Mutating an antibody Fv against a phage portal protein

The target is a phage portal protein from Bacillales: MDIFVSSEDRKEVLQLPIIPTDLSVKFSHNNQTFSTISAGDIKLIGMAGLKAISIDSWFPMREYSFAKSPLLGTEAKEFFVKWKRKRRPIRIVIVNNAGYEFHNELYAIEEFTFGYDRVGDMTYSLSLEQFVPKKVT

The starting Fv, numbered sequentially along each chain (H: heavy, L: light, with target residues unprefixed), is: VH: QVQLVQSGAEVKKPGASVKVSCKASGYTSTKYLISWVRQAPGQGLEWMGWIRFNSGYTNYAQKLQGRVTMTTDTSTSTAYMELRSLRSDDTAVYYCARSEVYNLYTLDLWGRGTLVTVSS VL: DIQMTQSPSSVSASVGDRVTITCRASQGNVMGFAWYQQKPGKAPKLLIYAADVLESGVPSRFSGSGSGTDFTLTISSLQPEDFATYYCQQGYLQKPTFGGGTKVEIK

Predicted complex (target, then binder):
């Protein structure tokens, strides 16, 4: 499995050097609850909500033979900080071992935090929410 | 002017080594890689490997593992590719090409190529 | 490794013709798929990356499309400067591979 991240315009493309062990994609619905005199609380199942991705992982700050790409944490940090500051979405592409992409969607960066572990590699947490482009006619 | 300037053509005998240079000019190399791509006469393009300019991290094509060494000299902004134990089928034009760490597989700037001829 | 099948190997065309070149990868990654133009005695030149994004300075008559394993380069109205060899590239990192090339010749 390989994970790619790009700018919205695809002019910048990263490959995550380390496949996260804790990658989750959440699906939800925009449900509503209201109270009635005769039936009590009723929940209406709404339309599907936005997908969310949560990643907790690390970026190398030096070369490792097991890394999927030569991307270093300083470069990854610059990418996520830049696009979050610009308030533009990024693209997440997930490719299986046969090379088929089974996930390719735009996400807003809700939170990006980073730190350093005791050997100096960068730890990070990335929270993403699906971005649905407004169609212009 | 943003460019990659390669060393001149070389003629070698089988069993010798060749070292081709590629000088980057007009841009800052800290976020870039240099790939080496060769093209035998009348043939297509063959990727040989890449080197990350600043760190010296390399990735070689499996076919060439053990015969190729790529290095950089950051003080002169120059990348080098050395191919050892040359054979006649190593005769090719050797290109260096640049990619960004943010687009590792896209070669957006190419050198003019260096012809290496291996003949007995 | 990923195998690239590029077709046709050559095409004869006239100025103004629409030319279509296809590539099929044994594995696909639209983020890494690129097209290059090479004229005789010259280095390759990047035309399209990420399957459908034009490189800066490339004329709008060039377009790319495709996803998964099947990709297409189209020249909508061939110009005299477009007679060249075109290569696709699968950009699966660590081991990028090129197609065999398509020579576009004057009819």
């Amino acid at each position: 499995m390989d994970i790619f991240v790009s700018s919205e315009d695809r002019k910048e493309v990263l490959q995550l050097p380390i496949i996260p062990t804790d990658l989750s994609v959440k699906f939800s619905h925009n449900n509503q609850t209201f109270s009635t005199i005769s039936a009590g609380d009723i929940k209406l199942i709404g339309m599907a909500g936005l997908k969310a991705i949560s990643i907790d992982s690390w970026f190398p700050m030096r070369e490792y033979s097991f890394a999927k790409s030569p991307l270093l944490g300083t470069e990854a940090k610059e990418f996520f900080v830049k696009w979050k500051r610009k308030r533009r979405p990024i693209r997440i592409v997930i490719v299986n071992n046969a090379g088929y992409e089974f996930h390719n969607e735009l996400y807003a960066i809700e939170e990006f935090t980073f730190g350093y572990d005791r050997v100096g590699d960068m730890t990070y947490s990335l929270s993403l929410e699906q971005f649905v482009p407004k169609k212009v006619t | 002017q943003v460019q990659l300037v390669q060393s001149g053509a070389e003629v070698k005998k089988p069993g010798a080594s060749v070292k081709v240079s590629c000088k980057a000019s007009g841009y800052t190399s800290t976020k870039y890689l240099i790939s080496w791509v060769r093209q035998a006469p009348g043939q297509g393009l063959e990727w040989m490997g890449w080197i990350r300019f600043n760190s010296g991290y390399t990735n070689y094509a499996q076919k060439l593992q053990g015969r190729v060494t790529m290095t950089t000299d950051t003080s002169t902004s120059t990348a080098y590719m050395e191919l050892r134990s040359l054979r006649s089928d190593d005769t090719a034009v050797y290109y260096c090409a640049r990619s960004e760490v943010y687009n590792l597989y896209t070669l957006d700037l190419w050198g003019r190529g260096t012809l290496v001829t291996v003949s007995s | 490794d990923i195998q690239m099948t590029q077709s046709p190997s050559s095409v004869s065309a006239s100025v103004g013709d629409r030319v279509t070149i296809t590539c099929r990868a044994s594995q696909g990654n639209v983020m890494g798929f690129a097209w290059y133009q090479q004229k005789p005695g010259k280095a390759p030149k990047l035309l399209i990356y990420a399957a459908d994004v034009l490189e800066s300075g490339v004329p709008s008559r060039f377009s790319g499309s495709g996803s998964g394993t099947d990709f297409t380069l189209t020249i909508s109205s061939l110009q005299p400067e477009d007679f060249a060899t075109y290569y696709c590239q699968q950009g699966y990192l660590q081991k990028p591979t090129f197609g065999g090339g398509t020579k576009v010749e004057i009819k």

All structures and mutation effects here are inferred from a computational model, not measured.

What do H:R52Y, H:Y57I and L:L93V do together? H:R52 forms a salt bridge with E75, hydrogen-bonds to the P70 backbone and touches L72, while H:Y57 rests on E63 and L:L93 on F4. The variant is predicted to bind worse, so the starting design remains the parent sequence. H:I57 still meets E63, and L:V93 meets F4 and V95, but H:Y52 merely lies against S69 and P70. Losing the arginine's polar contacts is a plausible cause, though this step does not isolate it.

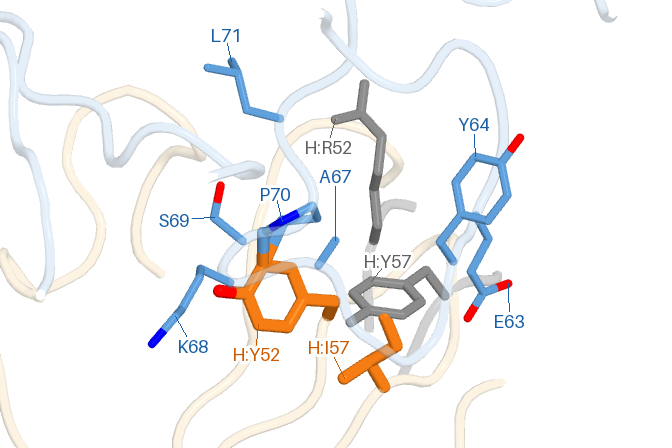
H:R52Y and H:Y57I near E63, S69 and P70, with old side chains gray, new ones orange and target residues blue. These views use one predicted model apiece and draw its polar contacts as dashes; a bond that most other predictions lack is treated as absent in the text.

How do H:Y102E, H:Y105K and L:Y92R fare? H:Y102 sits among E12, L14, E75 and F79, hydrogen-bonding to E78 and the backbones of V13 and E75. H:Y105 touches V13, and L:Y92 hydrogen-bonds to D2. The result is a predicted loss, and the parent sequence stays. H:E102 lands close to E75 and E78, which probably repel it, while H:K105 has no stable partner and L:R92 only grazes V13.

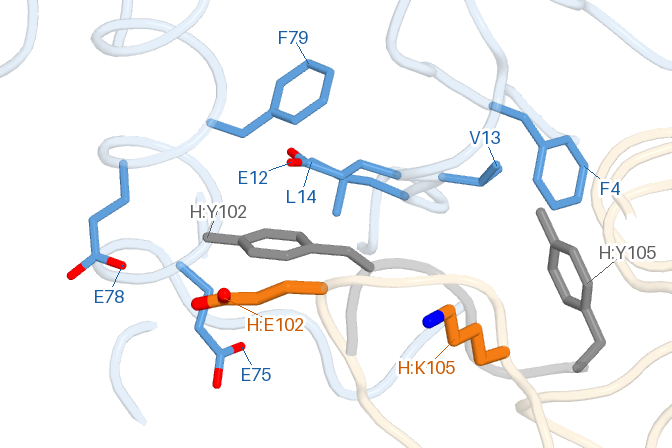
H:Y102E and H:Y105K with V13, L14, E75, E78 and F79.

What about H:R52W with L:G28Y and L:Q94Y? H:R52 engages P70, L72 and E75, whereas L:G28 just brushes V95 and G99, and L:Q94 skims K68 and S69. This variant is far less likely to bind, by the model, and is dropped. It cannot be placed reliably on the target, so its contacts are unknown. The added aromatic bulk may not fit, and the arginine's charge may be missed.

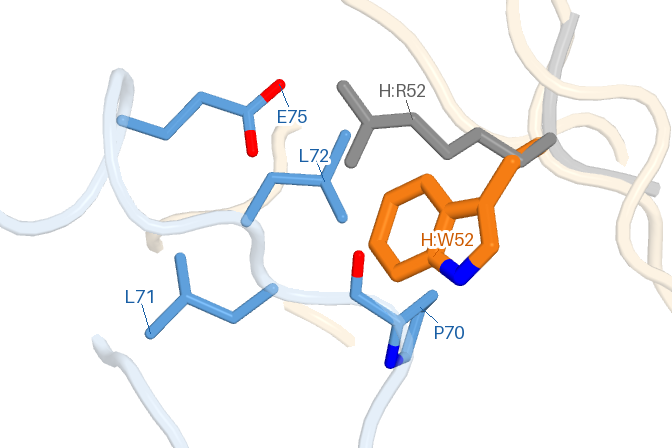
H:R52W laid onto the parent sequence's pose, beside P70, L72 and E75.

Does H:N103D matter, given that the asparagine meets V13 through a backbone-to-backbone hydrogen bond? The mutation is predicted to impair binding and is not kept. That bond survives, and H:Y102 even adds a contact with L71, so the contacts do not explain the result. A negative charge may be unwelcome on a loop that faces E12, E75 and E78.

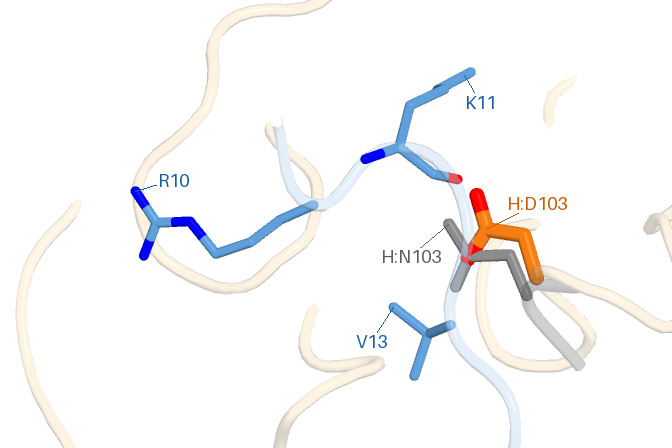
H:N103D beside R10, K11 and V13.

What happens when L:N29L puts leucine in place of an asparagine lying against F4? Predicted binding is about the same, and the parent sequence stands. L:L29 leaves F4 and only skims G99, while L:Y92 picks up F4 and a hydrogen bond to the N96 backbone, and H:S55 settles against E63. These changes may cancel out.

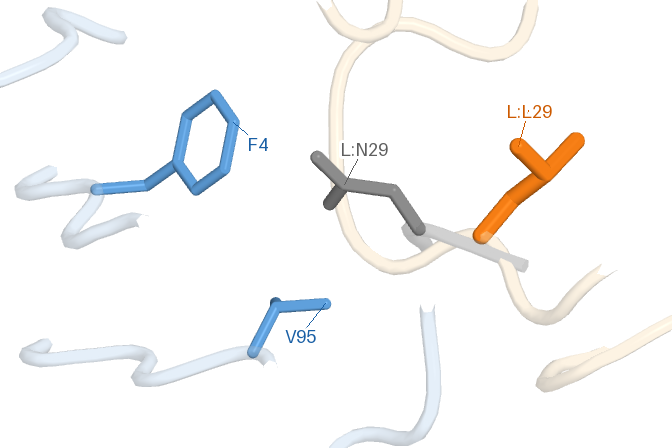
L:N29L with F4 and V95.

What does H:V101I do, where the valine touches L71 and E75? It is predicted to improve binding and joins the parent sequence. H:I101 keeps those partners and also reaches P70, while L:Y92 takes over from L:N29 against F4. Isoleucine has valine's branching plus an extra carbon, which probably fills space beside the nonpolar P70 and L71.

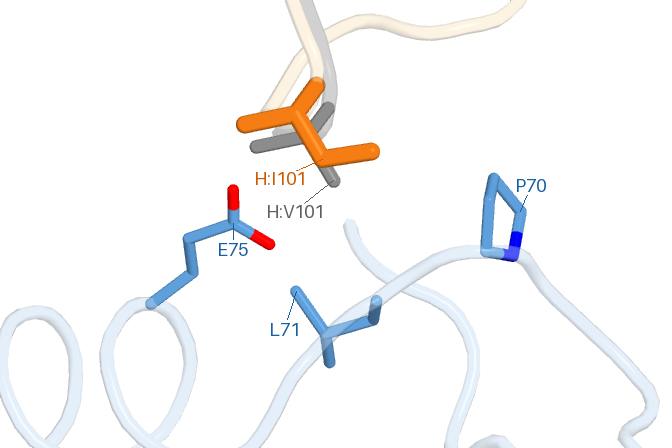
H:V101I with P70, L71 and E75.

How does H:L33G fare, removing a side chain that hardly reaches P70? The variant is predicted to bind worse, so the leucine stays. The glycine makes no lasting contact, and H:I101 loses P70 and L71. The leucine probably supports the neighboring CDR-H3 loop, a role that needs little direct contact with the target.

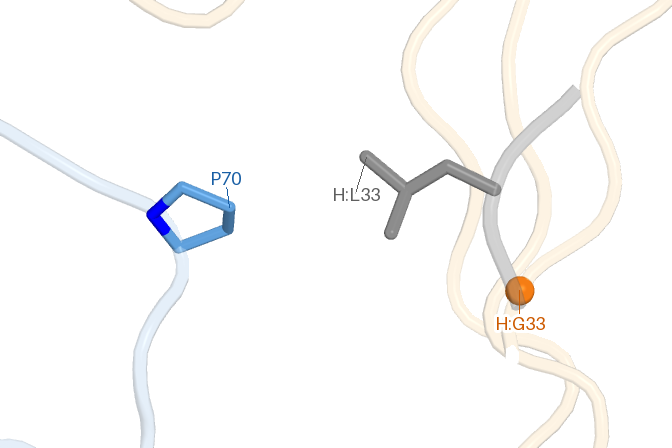
H:L33G near P70.

What follows from L:Q94M, where the glutamine now hydrogen-bonds to the K68 backbone and leans on S69? Predicted binding is essentially unchanged, and the mutation is not carried forward. Methionine gives up the hydrogen bond but lies along K68, S69 and P70. Elsewhere, L:N29 gains F4 and V95, and L:V53 gains R10. Broader packing seems to offset the missing bond.

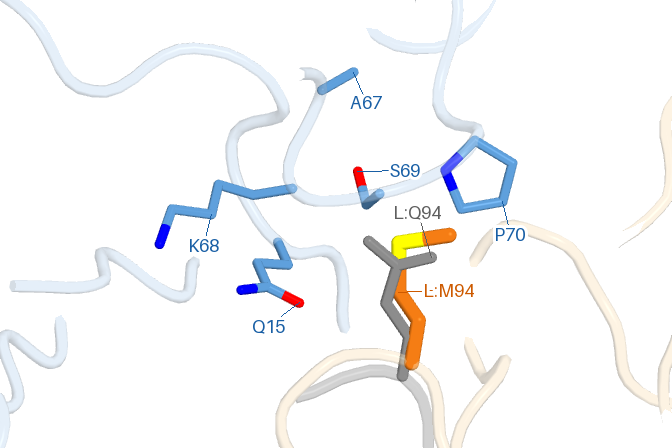
L:Q94M alongside K68, S69 and P70.

What about L:M31L, which trades one nonpolar side chain for another against F4, V13 and V93? This is a large predicted gain, and the variant becomes the parent sequence. L:L31 keeps those contacts and adds S6 and R10, while L:N29 comes to rest on F4, V93 and V95. Branched and less flexible than methionine, leucine may seat CDR-L1 more snugly on these nonpolar strand residues.

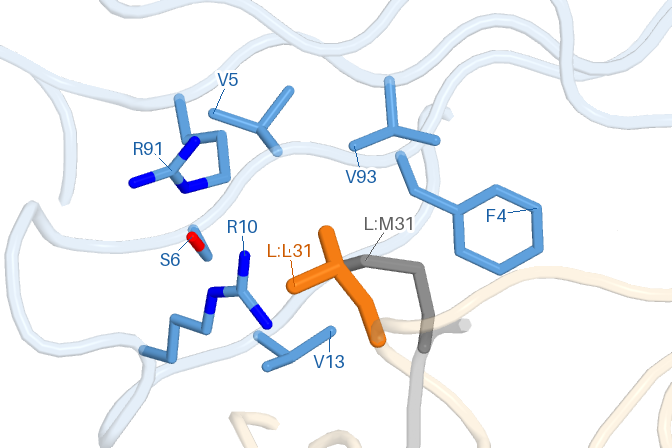
L:M31L among F4, S6, R10, V13 and V93.

What does L:G32Y do next door, where glycine has no consistent partner on the target? It is predicted to impair binding and is set aside. The tyrosine reaches F4 and V13, but L:N29 loses V93 and V95, and L:G28 loses its backbone hydrogen bond with G99. In this setting, the ring appears to gain its contacts by displacing the rest of the loop.

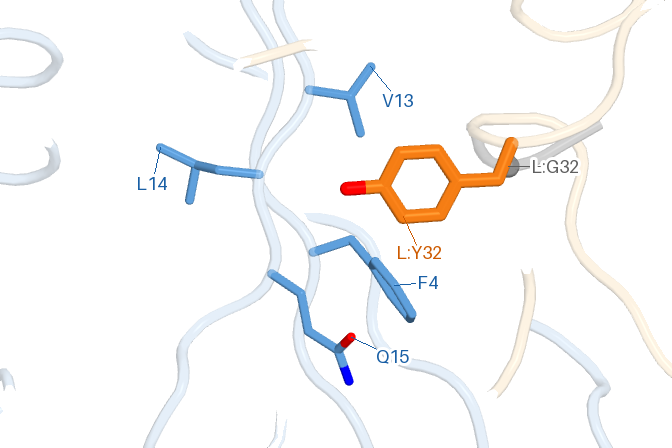
L:G32Y with F4, V13, L14 and Q15.

How do H:I101Y, L:Y49R and L:Y92G fare together? H:I101 touches P70, L71 and E75, and the framework residue L:Y49 rests on K11. L:Y92 hydrogen-bonds to D2 and lies against D2, F4 and V95. The variant is less likely to bind, by the model, and the parent sequence stays. H:Y101 retains only E75, L:R49 grazes R10 and K11, and L:G92 just brushes Q15. Nearby, H:Y102 loses F79 and its bond to the E75 backbone. Poorer packing in either chain could be responsible.

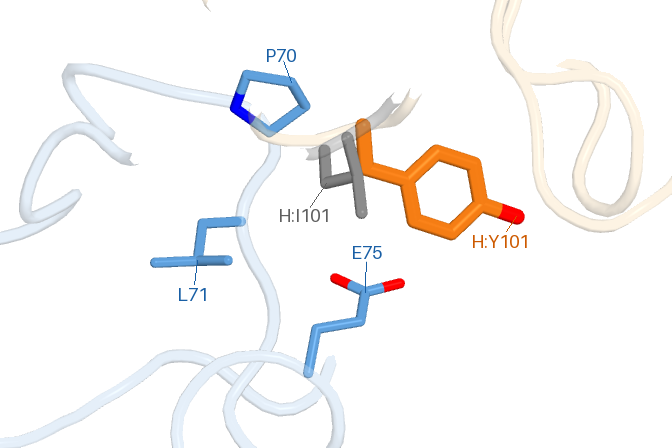
H:I101Y beside P70, L71 and E75.

What happens with L:Q94L? The glutamine here hydrogen-bonds to the A67 and K68 backbones and touches K68 and S69. The outcome is a predicted loss, so glutamine is retained. Leucine meets S69 and P70 without those bonds, H:R52 loses a salt bridge with E63, and H:I101 loses P70, although other contacts form. Leucine may compensate less well than the longer methionine, but the two are tested in different parent sequences.

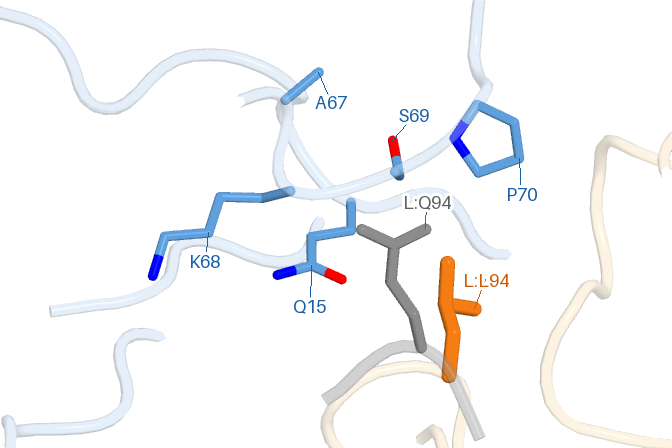
L:Q94L alongside A67, K68, S69 and P70.

What comes of combining H:N103K, L:N29V and L:G32Y? H:N103 now hydrogen-bonds to the K11 backbone, L:N29 touches F4, V93, V95 and E101, and L:G32 has no stable contact. The variant is predicted to bind better and becomes the parent sequence. The pose shifts: L:Y32 lies against F4 and Q15 and hydrogen-bonds to Q15, L:V29 has no regular partner, and H:K103 only skims K11 and V13. H:K31 gains a salt bridge with E78 and H:L104 reaches F4, while H:I101 gives up P70 and L71. Since L:G32Y alone is a predicted loss, its companions may permit a pose that accommodates the ring, but no single mutation can take the credit.

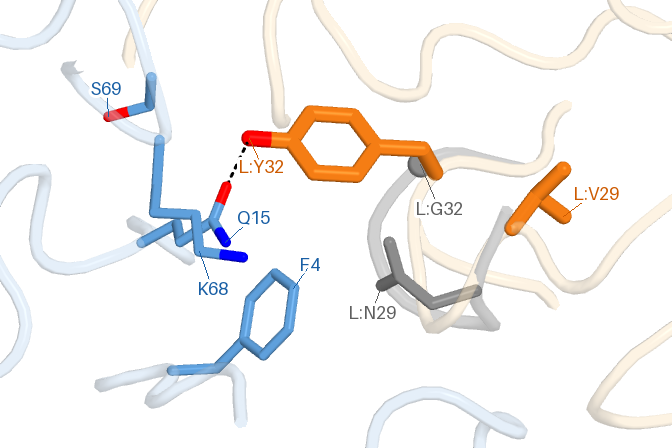
L:N29V and L:G32Y near F4 and Q15, with the old binder laid onto the new pose.

What do H:Y102E, L:Y32E and L:Y49K do? H:Y102 sits among E12, L14, E75 and F79, L:Y32 engages F4 and Q15, and L:Y49 touches K11 and hydrogen-bonds to its backbone. This step brings a large predicted loss and is discarded. H:E102 keeps E12, L14 and its backbone bond with V13 but loses E75 and F79. L:E32 has no lasting contact, and L:K49 scarcely reaches K11. Lost aromatic packing and like charges near E75 and K11 are plausible causes that cannot be separated here.

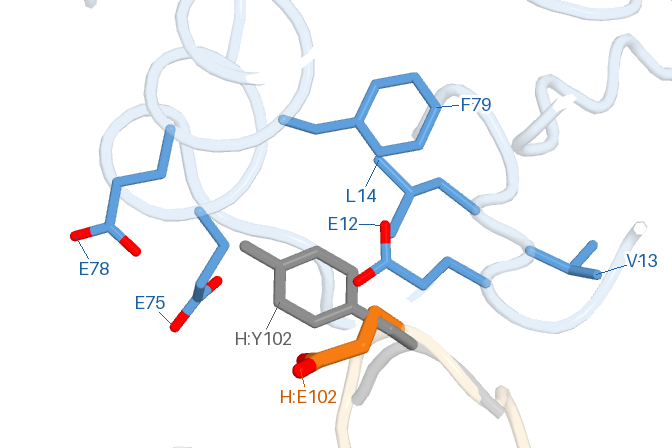
H:Y102E with E12, V13, L14, E75 and F79.

Does L:A50G make a difference, where the alanine lightly brushes R10 and V13? The variant is predicted to bind about as well, and the parent sequence is kept. Glycine makes no stable contact, and L:Y92 loses its hydrogen bond to D2, suggesting that neither the methyl group nor that bond is decisive in this pose.

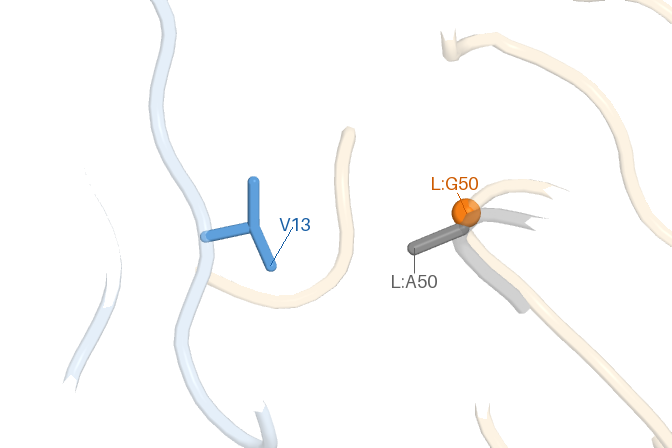
L:A50G near V13.

The best design carries H:V101I, H:N103K, L:N29V, L:M31L and L:G32Y. It has a confidently modelled interface and is predicted to bind far better than the start: VH: QVQLVQSGAEVKKPGASVKVSCKASGYTSTKYLISWVRQAPGQGLEWMGWIRFNSGYTNYAQKLQGRVTMTTDTSTSTAYMELRSLRSDDTAVYYCARSEIYKLYTLDLWGRGTLVTVSS VL: DIQMTQSPSSVSASVGDRVTITCRASQGVVLYFAWYQQKPGKAPKLLIYAADVLESGVPSRFSGSGSGTDFTLTISSLQPEDFATYYCQQGYLQKPTFGGGTKVEIK

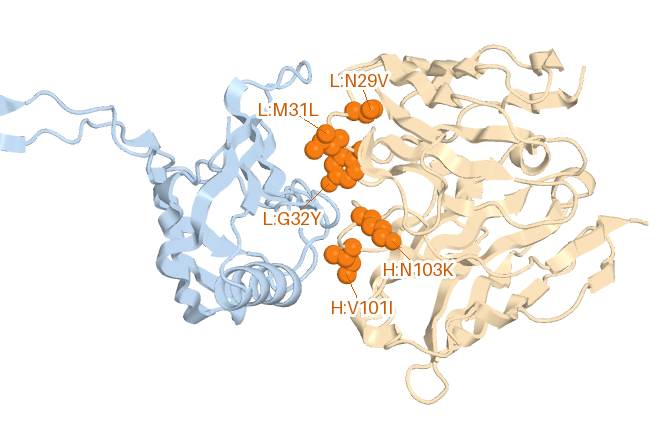
The whole final complex, with the target pale blue, the binder pale orange and side chains that differ from the start as orange spheres.

Against this target, the predictions favor well-fitted nonpolar side chains around F4, V13 and L14. L:L31 has the clearest support from a single mutation, and in the final pose it shares F4 with L:V30, L:Y32 and H:L104. Tyrosine at L:32 is favored only in the company of H:N103K and L:N29V. Toward P70 and the helix bearing E75 and F79, the model prefers isoleucine to valine at H:101, apparently backed by H:L33, while H:W50, H:Y102 and H:Y105 supply aromatic packing.

Around these contacts, the predictions favor complementary charges and polar groups: H:R52 against E63 and E75, H:K31 against E78, L:D52 against R10, and L:Y49 against K11. L:94 accepts glutamine or methionine. They disfavor acidic residues at H:102 or H:103, glycine at H:33 and leucine at L:94. Replacing H:R52 with an aromatic, or giving up the tyrosines at H:102, L:49 or L:92, also accompanies predicted losses, though the evidence at those positions comes only from combined mutations.